Client: The target is an HTH arsR-type domain-containing protein from unclassified Caldithrix.

Target sequence: MISDLHEFFKALGDFTRLRIINLLIHLPALNVNDLCAILNQPQSKISRHLNVLRNTKWVIFTRRDKWIYYKVNPEVNQLLLNVLKEIFQGHLQYESDLKNARSKYGNELMKKQIT

Starting antibody Fv, with heavy (HC) and light (LC) chains each numbered sequentially: VH: QVQLTESGPGLVAPSQSLSITCTVSGFSLTSYDVHWVRQPPGKGLEWLVVILWDDDKSYNSALKSRLSISKDNSKSQVFLKMNSLQTDDTAMYYCARESYEFYWGQGTTLTVSS VL: DIELTQSPATLSVTPGDSVSLSCRASQSVDDHLHWYQQKSHESPRLLIKYATTLVSGIPSRFSGSGSGTDFTLSINSVETEDFGMYFCQQIHSGELTFGGGTKLEIK

Backbone model:
Amino acid sequence: MISDLHEFFKALGDFTRLRIINLLIHLPALNVNDLCAILNQPQSKISRHLNVLRNTKWVIFTRRDKWIYYKVNPEVNQLLLNVLKEIFQGHLQYESDLKNARSKYGNELMKKQIT
Amino acid sequence: QVQLTESGPGLVAPSQSLSITCTVSGFSLTSYDVHWVRQPPGKGLEWLVVILWDDDKSYNSALKSRLSISKDNSKSQVFLKMNSLQTDDTAMYYCARESYEFYWGQGTTLTVSS
Amino acid sequence: DIELTQSPATLSVTPGDSVSLSCRASQSVDDHLHWYQQKSHESPRLLIKYATTLVSGIPSRFSGSGSGTDFTLSINSVETEDFGMYFCQQIHSGELTFGGGTKLEIK
Repeated sequence: MISDLHEFFKALGDFTRLRIINLLIHLPALNVNDLCAILNQPQSKISRHLNVLRNTKWVIFTRRDKWIYYKVNPEVNQLLLNVLKEIFQGHLQYESDLKNARSKYGNELMKKQIT
Repeated sequence: QVQLTESGPGLVAPSQSLSITCTVSGFSLTSYDVHWVRQPPGKGLEWLVVILWDDDKSYNSALKSRLSISKDNSKSQVFLKMNSLQTDDTAMYYCARESYEFYWGQGTTLTVSS
Repeated sequence: DIELTQSPATLSVTPGDSVSLSCRASQSVDDHLHWYQQKSHESPRLLIKYATTLVSGIPSRFSGSGSGTDFTLSINSVETEDFGMYFCQQIHSGELTFGGGTKLEIK
């Protein structure tokens, strides 16, 4: 499925895309508005980066309650995702993003995550 | 290889219920969403329902009162039920997996006739 | 719901002609629009994903353009195998919807 490894790994070469990936590794799915609010970034910027992540097969989307949500592509190697989780740990921005997500969207995000 | 195969009754009388099964292989129902889409003879495609990887569901609002969907992740099966069939429910019924695009089954024909 | 209006309903052409098929959405779907070909008694075949991206294995004479509400599928130099139905599909929001289709037929 992921056959263009060069483009796949090049997608990691952007700070905003790494922040998005970190959130999506830890949370089951987020829409564009969630990402904008959590990352404090404009919608046009988040949408452009999501298009890159989609085109490089990092994310797929799903439809919930009339909204498009993004999640990590199930075909991404799980060992790689576990390594990324370990690498993000201890880096201030990525930890802050997760804290922000849980505090701003705790009830709604936790309900969807749990199920 | 991703495969989806629909199986159903073929012919059903009006006012009865449709039950069709989508059997999938090459992917897990815990990772991907599955849709049902129908196509009446000589007409366009109509989306019916989706069941998400986490078992959440979304329905075509015009048909919601007649539709139900469920799945068995361990058997790799998705089940569609439609009640109160009428002759205009005659169509080809497809299941499809969504990721970057739809991966379609071959479809199963339903004829609603007395 | 987002309505997709395809035009023309039927397009009669001679092989070798170049054609454009239109799909118009009732509200913006960004680039979340797919184009399908469907021949008689077959499942839909994806041609273009996300408005402009040619699917692997689809001939390069097919191309897609547009974003927002106006989308075009172009076929340069139609071949006899290209005759059939063409549908657009939006995957942006709400209930998934399909266009009514354009029939491409031999003149």

Consultant: All structures and binding effects here come from computation, not measurement.

Client: The first trial is HC Y100G, in CDR-H3. The tyrosine packs against target R54, K57, V59, I60 and N73, hydrogen bonding to N73 and the K57 backbone. Would the mutation help or hurt the interaction?

Consultant: Help, by prediction, so it becomes the incumbent. Glycine only grazes target F61, and HC Y32 loses a hydrogen bond to target E75. But HC S99 now packs on target I60 and pairs backbones with F61, while LC H32 reaches target I68. Removing the ring probably lets the loop settle against the target's strand.

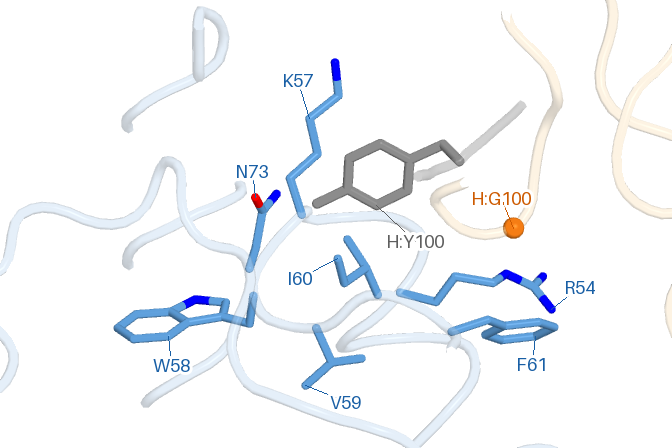
HC Y100G near target R54, K57, I60, F61 and N73, with the old side chain gray, the new orange and target residues blue. Here and below, any dashes link polar atoms that lie close in one sampled model; the text follows the consensus of the predictions, so the two can differ.

Client: HC D56 in CDR-H2 forms a salt bridge with target R64, and LC Y50 in CDR-L2 packs on target R54 and F61. Is HC D56R with LC Y50K a gain-of-affinity change?

Consultant: No, predicted affinity falls sharply, and no reliable pose emerges. Both mutations put positive charge beside a target arginine, so repulsion is plausible, though their effects can't be separated.

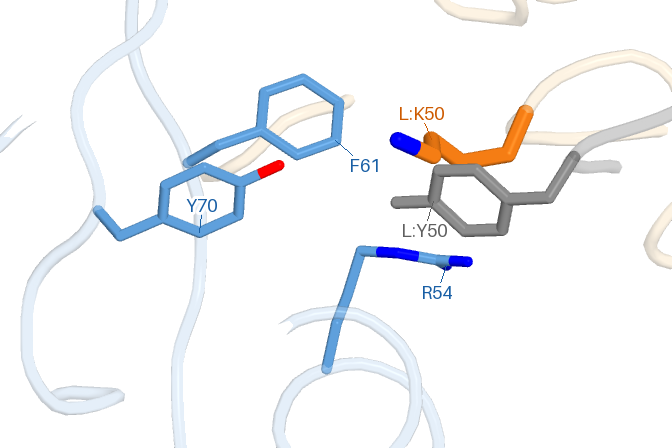
LC Y50K with target R54, F61 and Y70.

Client: LC I91 in CDR-L3 rests on target F61, and its backbone hydrogen bonds to target R63. What happens to binding with LC I91V?

Consultant: It probably stays level, and the incumbent stands. The shorter valine loses the F61 contact but keeps the backbone bond, suggesting that isoleucine's extra carbon contributes little.

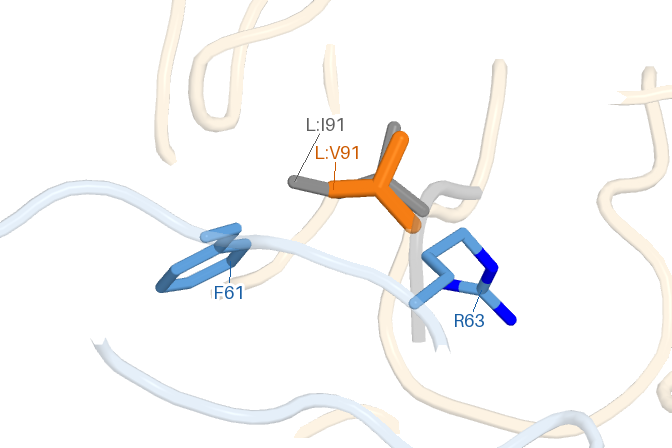
LC I91V with target F61 and R63.

Client: HC W53 in CDR-H2 lies against target T62 and K71, while LC H92 in CDR-L3 brushes target R63, K66 and I68. Does HC W53D with LC H92D leave affinity intact?

Consultant: No, predicted affinity drops. HC D53 forms salt bridges with target R64 and K71, but HC D56 loses its own to R64, and LC D92 stays peripheral. The new charge pairs may not repay the loss of tryptophan's broad surface, although the LC mutation could also contribute.

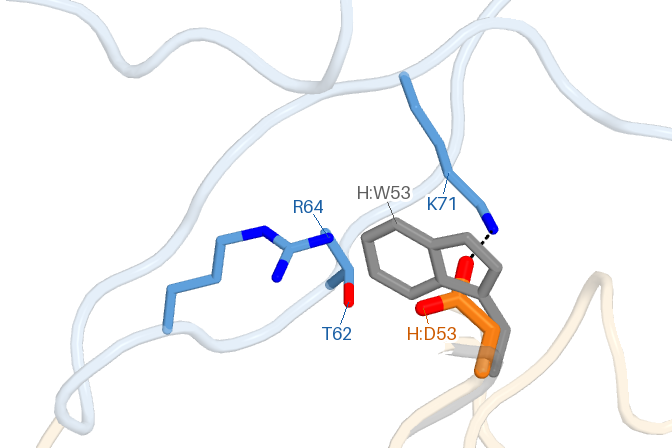
HC W53D with target T62, R64 and K71.

Client: HC L52 in CDR-H2 packs on target R63, and LC H92 still has only those glancing contacts. Would HC L52A with LC H92L help or hurt?

Consultant: The pair is predicted to help and is carried forward. Neither new side chain touches much, and LC H32 loses target I68. However, HC D56 now packs on target R64 and hydrogen bonds to the D65 backbone. Alanine may let CDR-H2 sit closer, but neither mutation can take sole credit.

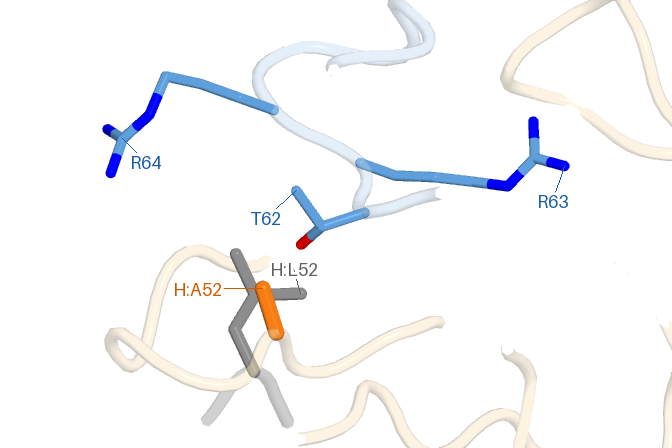
HC L52A with target T62, R63 and R64.

Client: LC Y50 covers target R54 and F61, and LC L92 skims target R63 and I68. Does LC Y50I/L92S raise affinity?

Consultant: No, it greatly reduces predicted affinity. LC I50 keeps R54 but loses F61, while the LC S92 backbone gains a hydrogen bond to R63. Losing a flat ring that spans two target residues is a likely cost, though the serine may share the blame.

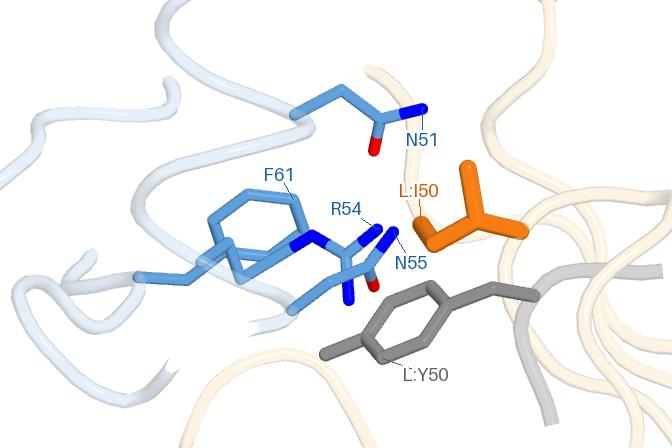
LC Y50I with target N51, R54, N55 and F61.

Client: LC G94 in CDR-L3 makes a backbone-to-backbone hydrogen bond with target K66. What happens with LC G94Q?

Consultant: Binding probably deteriorates badly, and the complex can't be modelled with confidence. Glycine permits close approaches and backbone angles that other residues resist, and this loop may need that freedom.

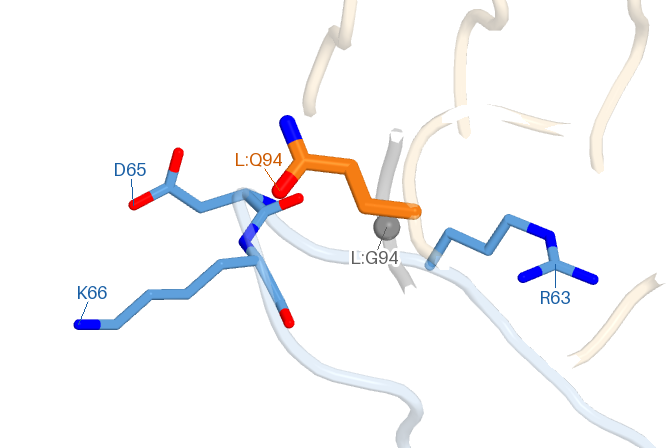
LC G94Q with target R63, D65 and K66.

Client: HC S99 touches target I60 and pairs backbones with F61. LC T53 in CDR-L2 has no lasting target contact. Is affinity intact after HC S99G with LC T53Q?

Consultant: Predicted affinity actually increases, making this the incumbent. HC G99 gives up I60 but retains the backbone bond, and the longer LC Q53 reaches target N55 with a hydrogen bond. That added bond or a more pliable CDR-H3 could explain the gain.

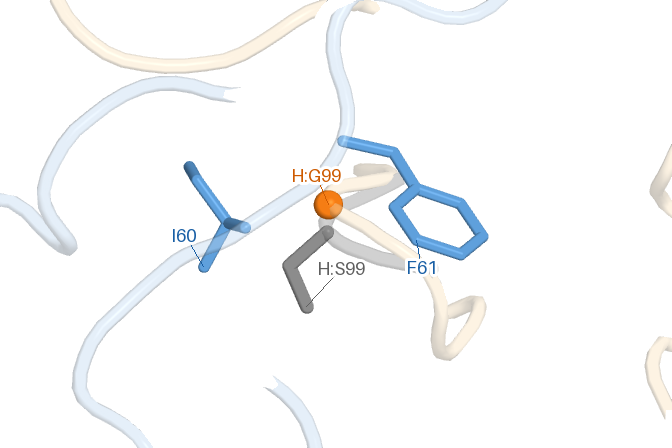
HC S99G with target I60 and F61.

Client: HC Y32 in CDR-H1 packs on target I60 and P74, and framework residue LC K49 sits near the like-charged target K57. Would HC Y32L with LC K49Q help or hurt?

Consultant: Hurt, and severely, in the prediction. LC Q49 removes the charge conflict but makes no stable contact. HC L32 holds only P74, and the bond between HC G99 and target F61 disappears. The tyrosine may help seat CDR-H3 as well as covering I60.

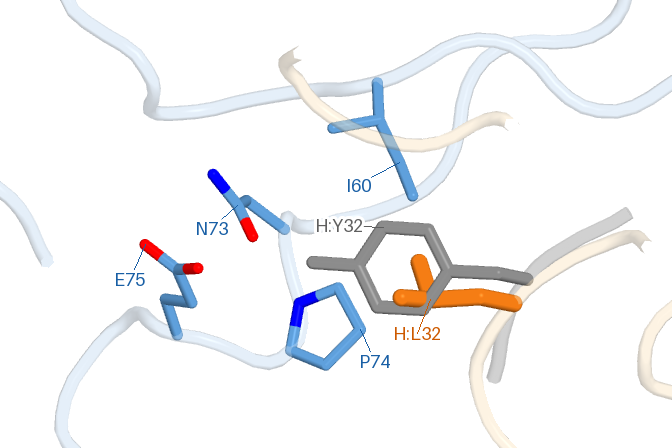
HC Y32L with target I60, N73, P74 and E75.

Client: HC Y32T replaces the same ring over target I60 and P74, alongside HC S58H in CDR-H2, where serine grazes target D65 and K66. Is HC Y32T/S58H a gain?

Consultant: No, predicted affinity is far lower. Threonine scarcely reaches I60 or P74. HC H58 packs on D65, but LC E95 loses its packing and salt bridge with K66. Both Y32 replacements suggest that this hydrophobic patch needs a large side chain, though neither is tried alone.

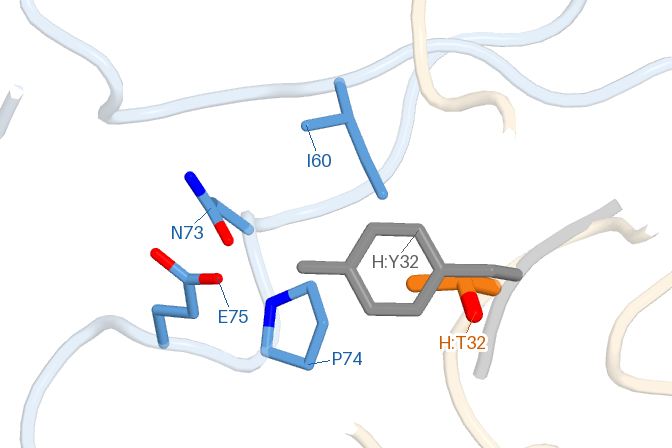
HC Y32T with target I60, N73, P74 and E75.

Client: In the incumbent, HC W53 packs on target P28, T62 and K71 and hydrogen bonds to T62. LC Y50 still spans target R54 and F61. What happens with HC W53Q and LC Y50E?

Consultant: Binding probably weakens a great deal. HC Q53 hydrogen bonds to K71 but loses P28 and the T62 bond, while LC E50 forms a salt bridge with R54 but leaves F61. HC E98 picks up F61 as LC H32 loses it, and the bridge from HC D56 to target R64 breaks. Again, new polar contacts seem a poor exchange for aromatic packing.

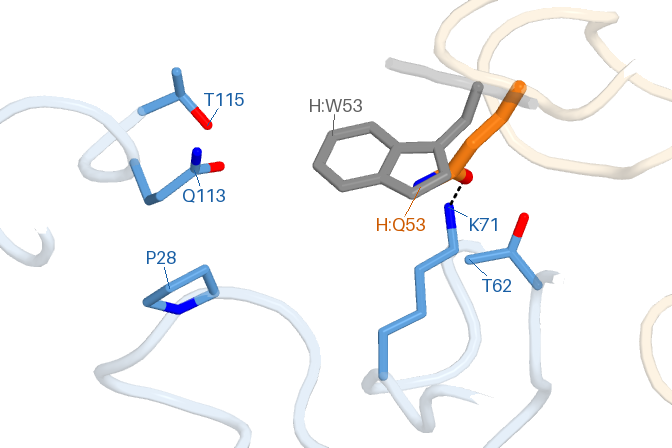
HC W53Q with target P28, T62 and K71.

Client: Does LC G94Y, at the glycine bonded to the target K66 backbone, leave affinity intact?

Consultant: No, predicted affinity drops, though less than with glutamine. Tyrosine packs on K66, but the backbone bond goes, as do the salt bridges from LC E95 to K66 and HC D56 to target R64. Both replacements suggest that a side chain disturbs this close fit, with the ring's packing perhaps offering partial compensation.

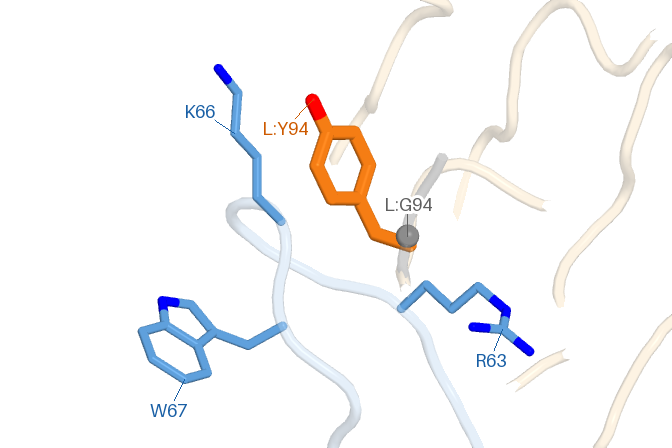
LC G94Y with target R63, K66 and W67.

Client: LC H32 in CDR-L1 leans on target F61. Would LC H32F help or hurt?

Consultant: Neither, really, as modelled, so histidine stays. Phenylalanine keeps F61 and adds target I68, while the LC S93 backbone loses a hydrogen bond to target R63. The gain and loss may cancel.

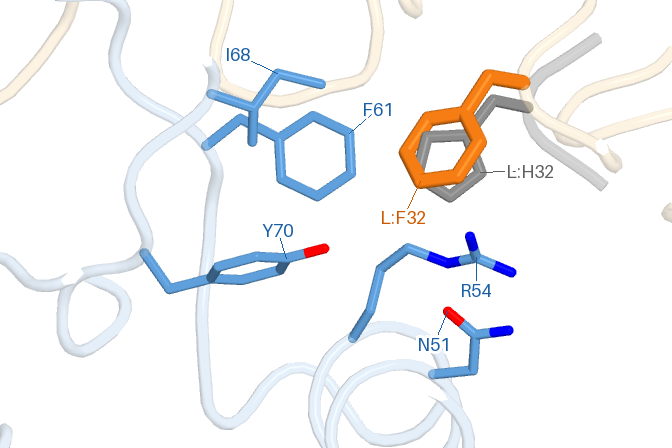
LC H32F with target R54, F61, I68 and Y70.

Client: HC G99 meets target F61 through its backbone. Is HC G99Y a gain-of-affinity substitution?

Consultant: No, the predicted loss is large. Tyrosine packs on target I60, N73 and E75 and hydrogen bonds to N73, and new bonds form elsewhere. Yet the F61 backbone bond is lost, along with LC E95's hold on target K66. Serine and glycine both allow that backbone pairing, so bulk probably pushes the loop off the strand.

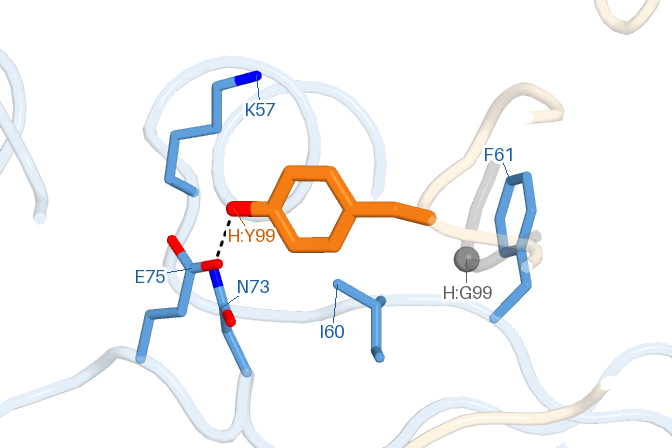
HC G99Y with target I60, F61, N73 and E75.

Client: HC H35 in CDR-H1 lightly touches target R63, and LC L96 in CDR-L3 packs against it. What happens with HC H35Q and LC L96D?

Consultant: Binding probably deteriorates sharply. HC Q35 remains marginal, while LC D96 forms a salt bridge with R63. Despite some new HC contacts, LC H32 and Y50 both leave target F61, and LC I91 loses its bond to R63. That arginine already pairs with HC E98, so another acid may disrupt its surroundings more than it helps.

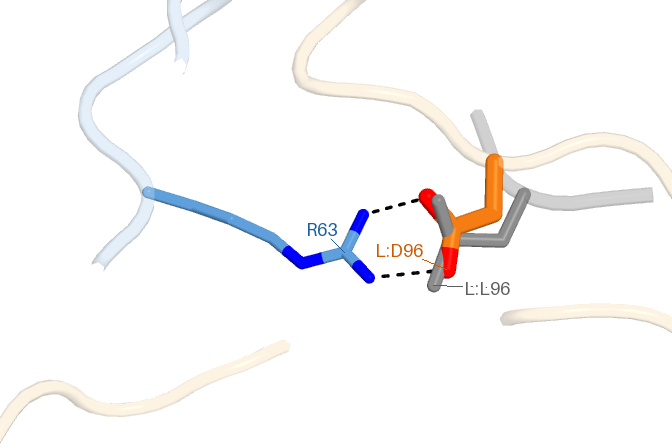
LC L96D with target R63.

Client: HC S31 in CDR-H1 packs on target P74 and bonds to K71 through its backbone. LC L92 lies loosely by target R63 and I68. Does HC S31T with LC L92K preserve affinity?

Consultant: No, predicted affinity falls steeply, with no dependable pose. Lysine may be repelled by R63, or threonine's methyl may crowd P74, but there are no reliable contacts to decide between them.

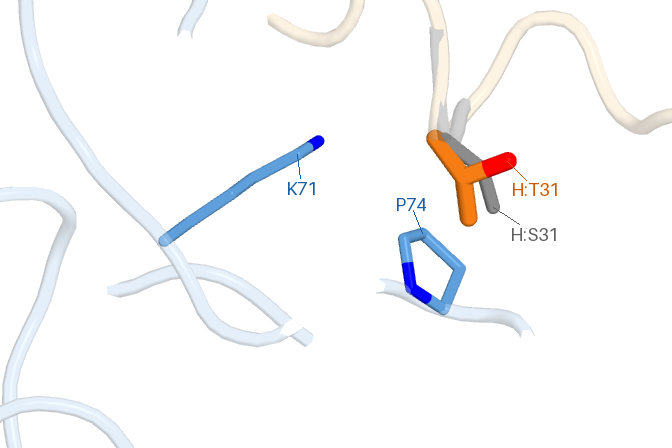
HC S31T with target K71 and P74.

Client: LC D31 in CDR-L1 forms a salt bridge with target R54. Would LC D31Y help or hurt?

Consultant: It is predicted to hurt greatly. The antibody adopts a different pose, with the tyrosine against target E108. Since this mutation comes alone, it suggests that the salt bridge helps anchor the original arrangement.

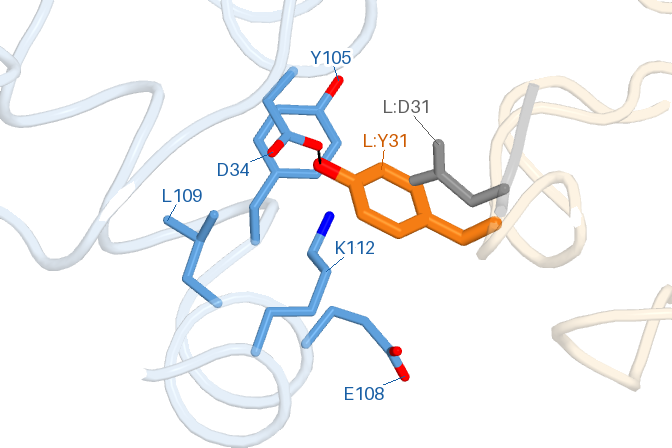
LC D31Y with target D34, Y105, E108, L109 and K112, the old binder superimposed on the new pose.

Client: HC H35 just reaches target R63, and HC Y59 in CDR-H2 just reaches target K66. Does HC H35M/Y59S improve affinity?

Consultant: No, predicted affinity is much lower. Neither new residue keeps a target contact, and HC Y32 gains a hydrogen bond to target E75. These small contact changes don't explain the loss; the original residues may support the antibody's own structure.

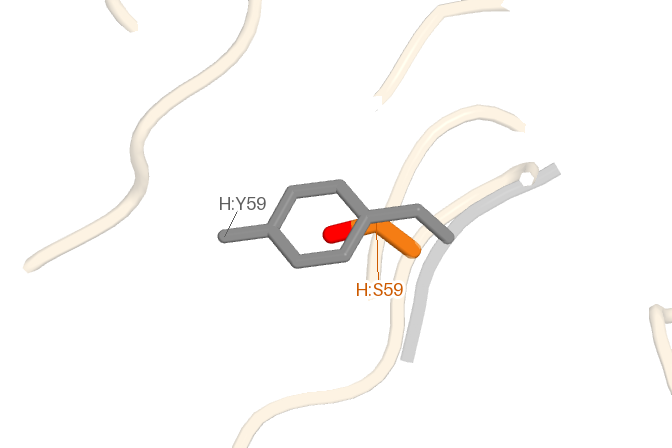
HC Y59S, with no target residue close enough to be drawn.

Client: Which design is best overall?

Consultant: The one carrying HC L52A/S99G/Y100G and LC T53Q/H92L. It is predicted to bind far better than the start, with a confidently modelled interface.

Its sequence is: VH: QVQLTESGPGLVAPSQSLSITCTVSGFSLTSYDVHWVRQPPGKGLEWLVVIAWDDDKSYNSALKSRLSISKDNSKSQVFLKMNSLQTDDTAMYYCAREGGEFYWGQGTTLTVSS VL: DIELTQSPATLSVTPGDSVSLSCRASQSVDDHLHWYQQKSHESPRLLIKYATQLVSGIPSRFSGSGSGTDFTLSINSVETEDFGMYFCQQILSGELTFGGGTKLEIK

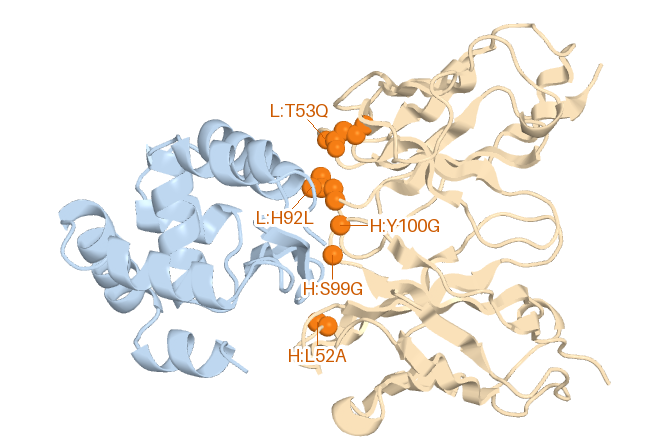
The final complex, with the target pale blue, the binder pale orange and side chains that differ from the start as orange spheres.

Client: What does this target want from a binder?

Consultant: The predictions favor a close fit along the target stretch from I60 to K66. That means small residues at HC 99 and 100 and glycine at LC 94, allowing backbone bonds to target F61 and K66.

They favor acids facing the target's basic residues: LC D31 for R54, HC E98 for R63, HC D54 and D56 for R64, and LC E95 for K66. Aromatics appear to supply the packing, with HC Y32 on target I60 and P74, HC W53 on P28, T62 and K71, and LC Y50 on R54 and F61, although that evidence comes from paired mutations.

HC A52 with LC L92 is favored, as is LC Q53, reaching target N55, alongside HC G99. LC 91 tolerates valine and LC 32 phenylalanine. The predictions argue against bulk in the closely fitting loops, positive charge near the target's arginines, trading hydrophobic packing for extra salt bridges, and assuming that a residue with few contacts, such as HC H35, is free to change.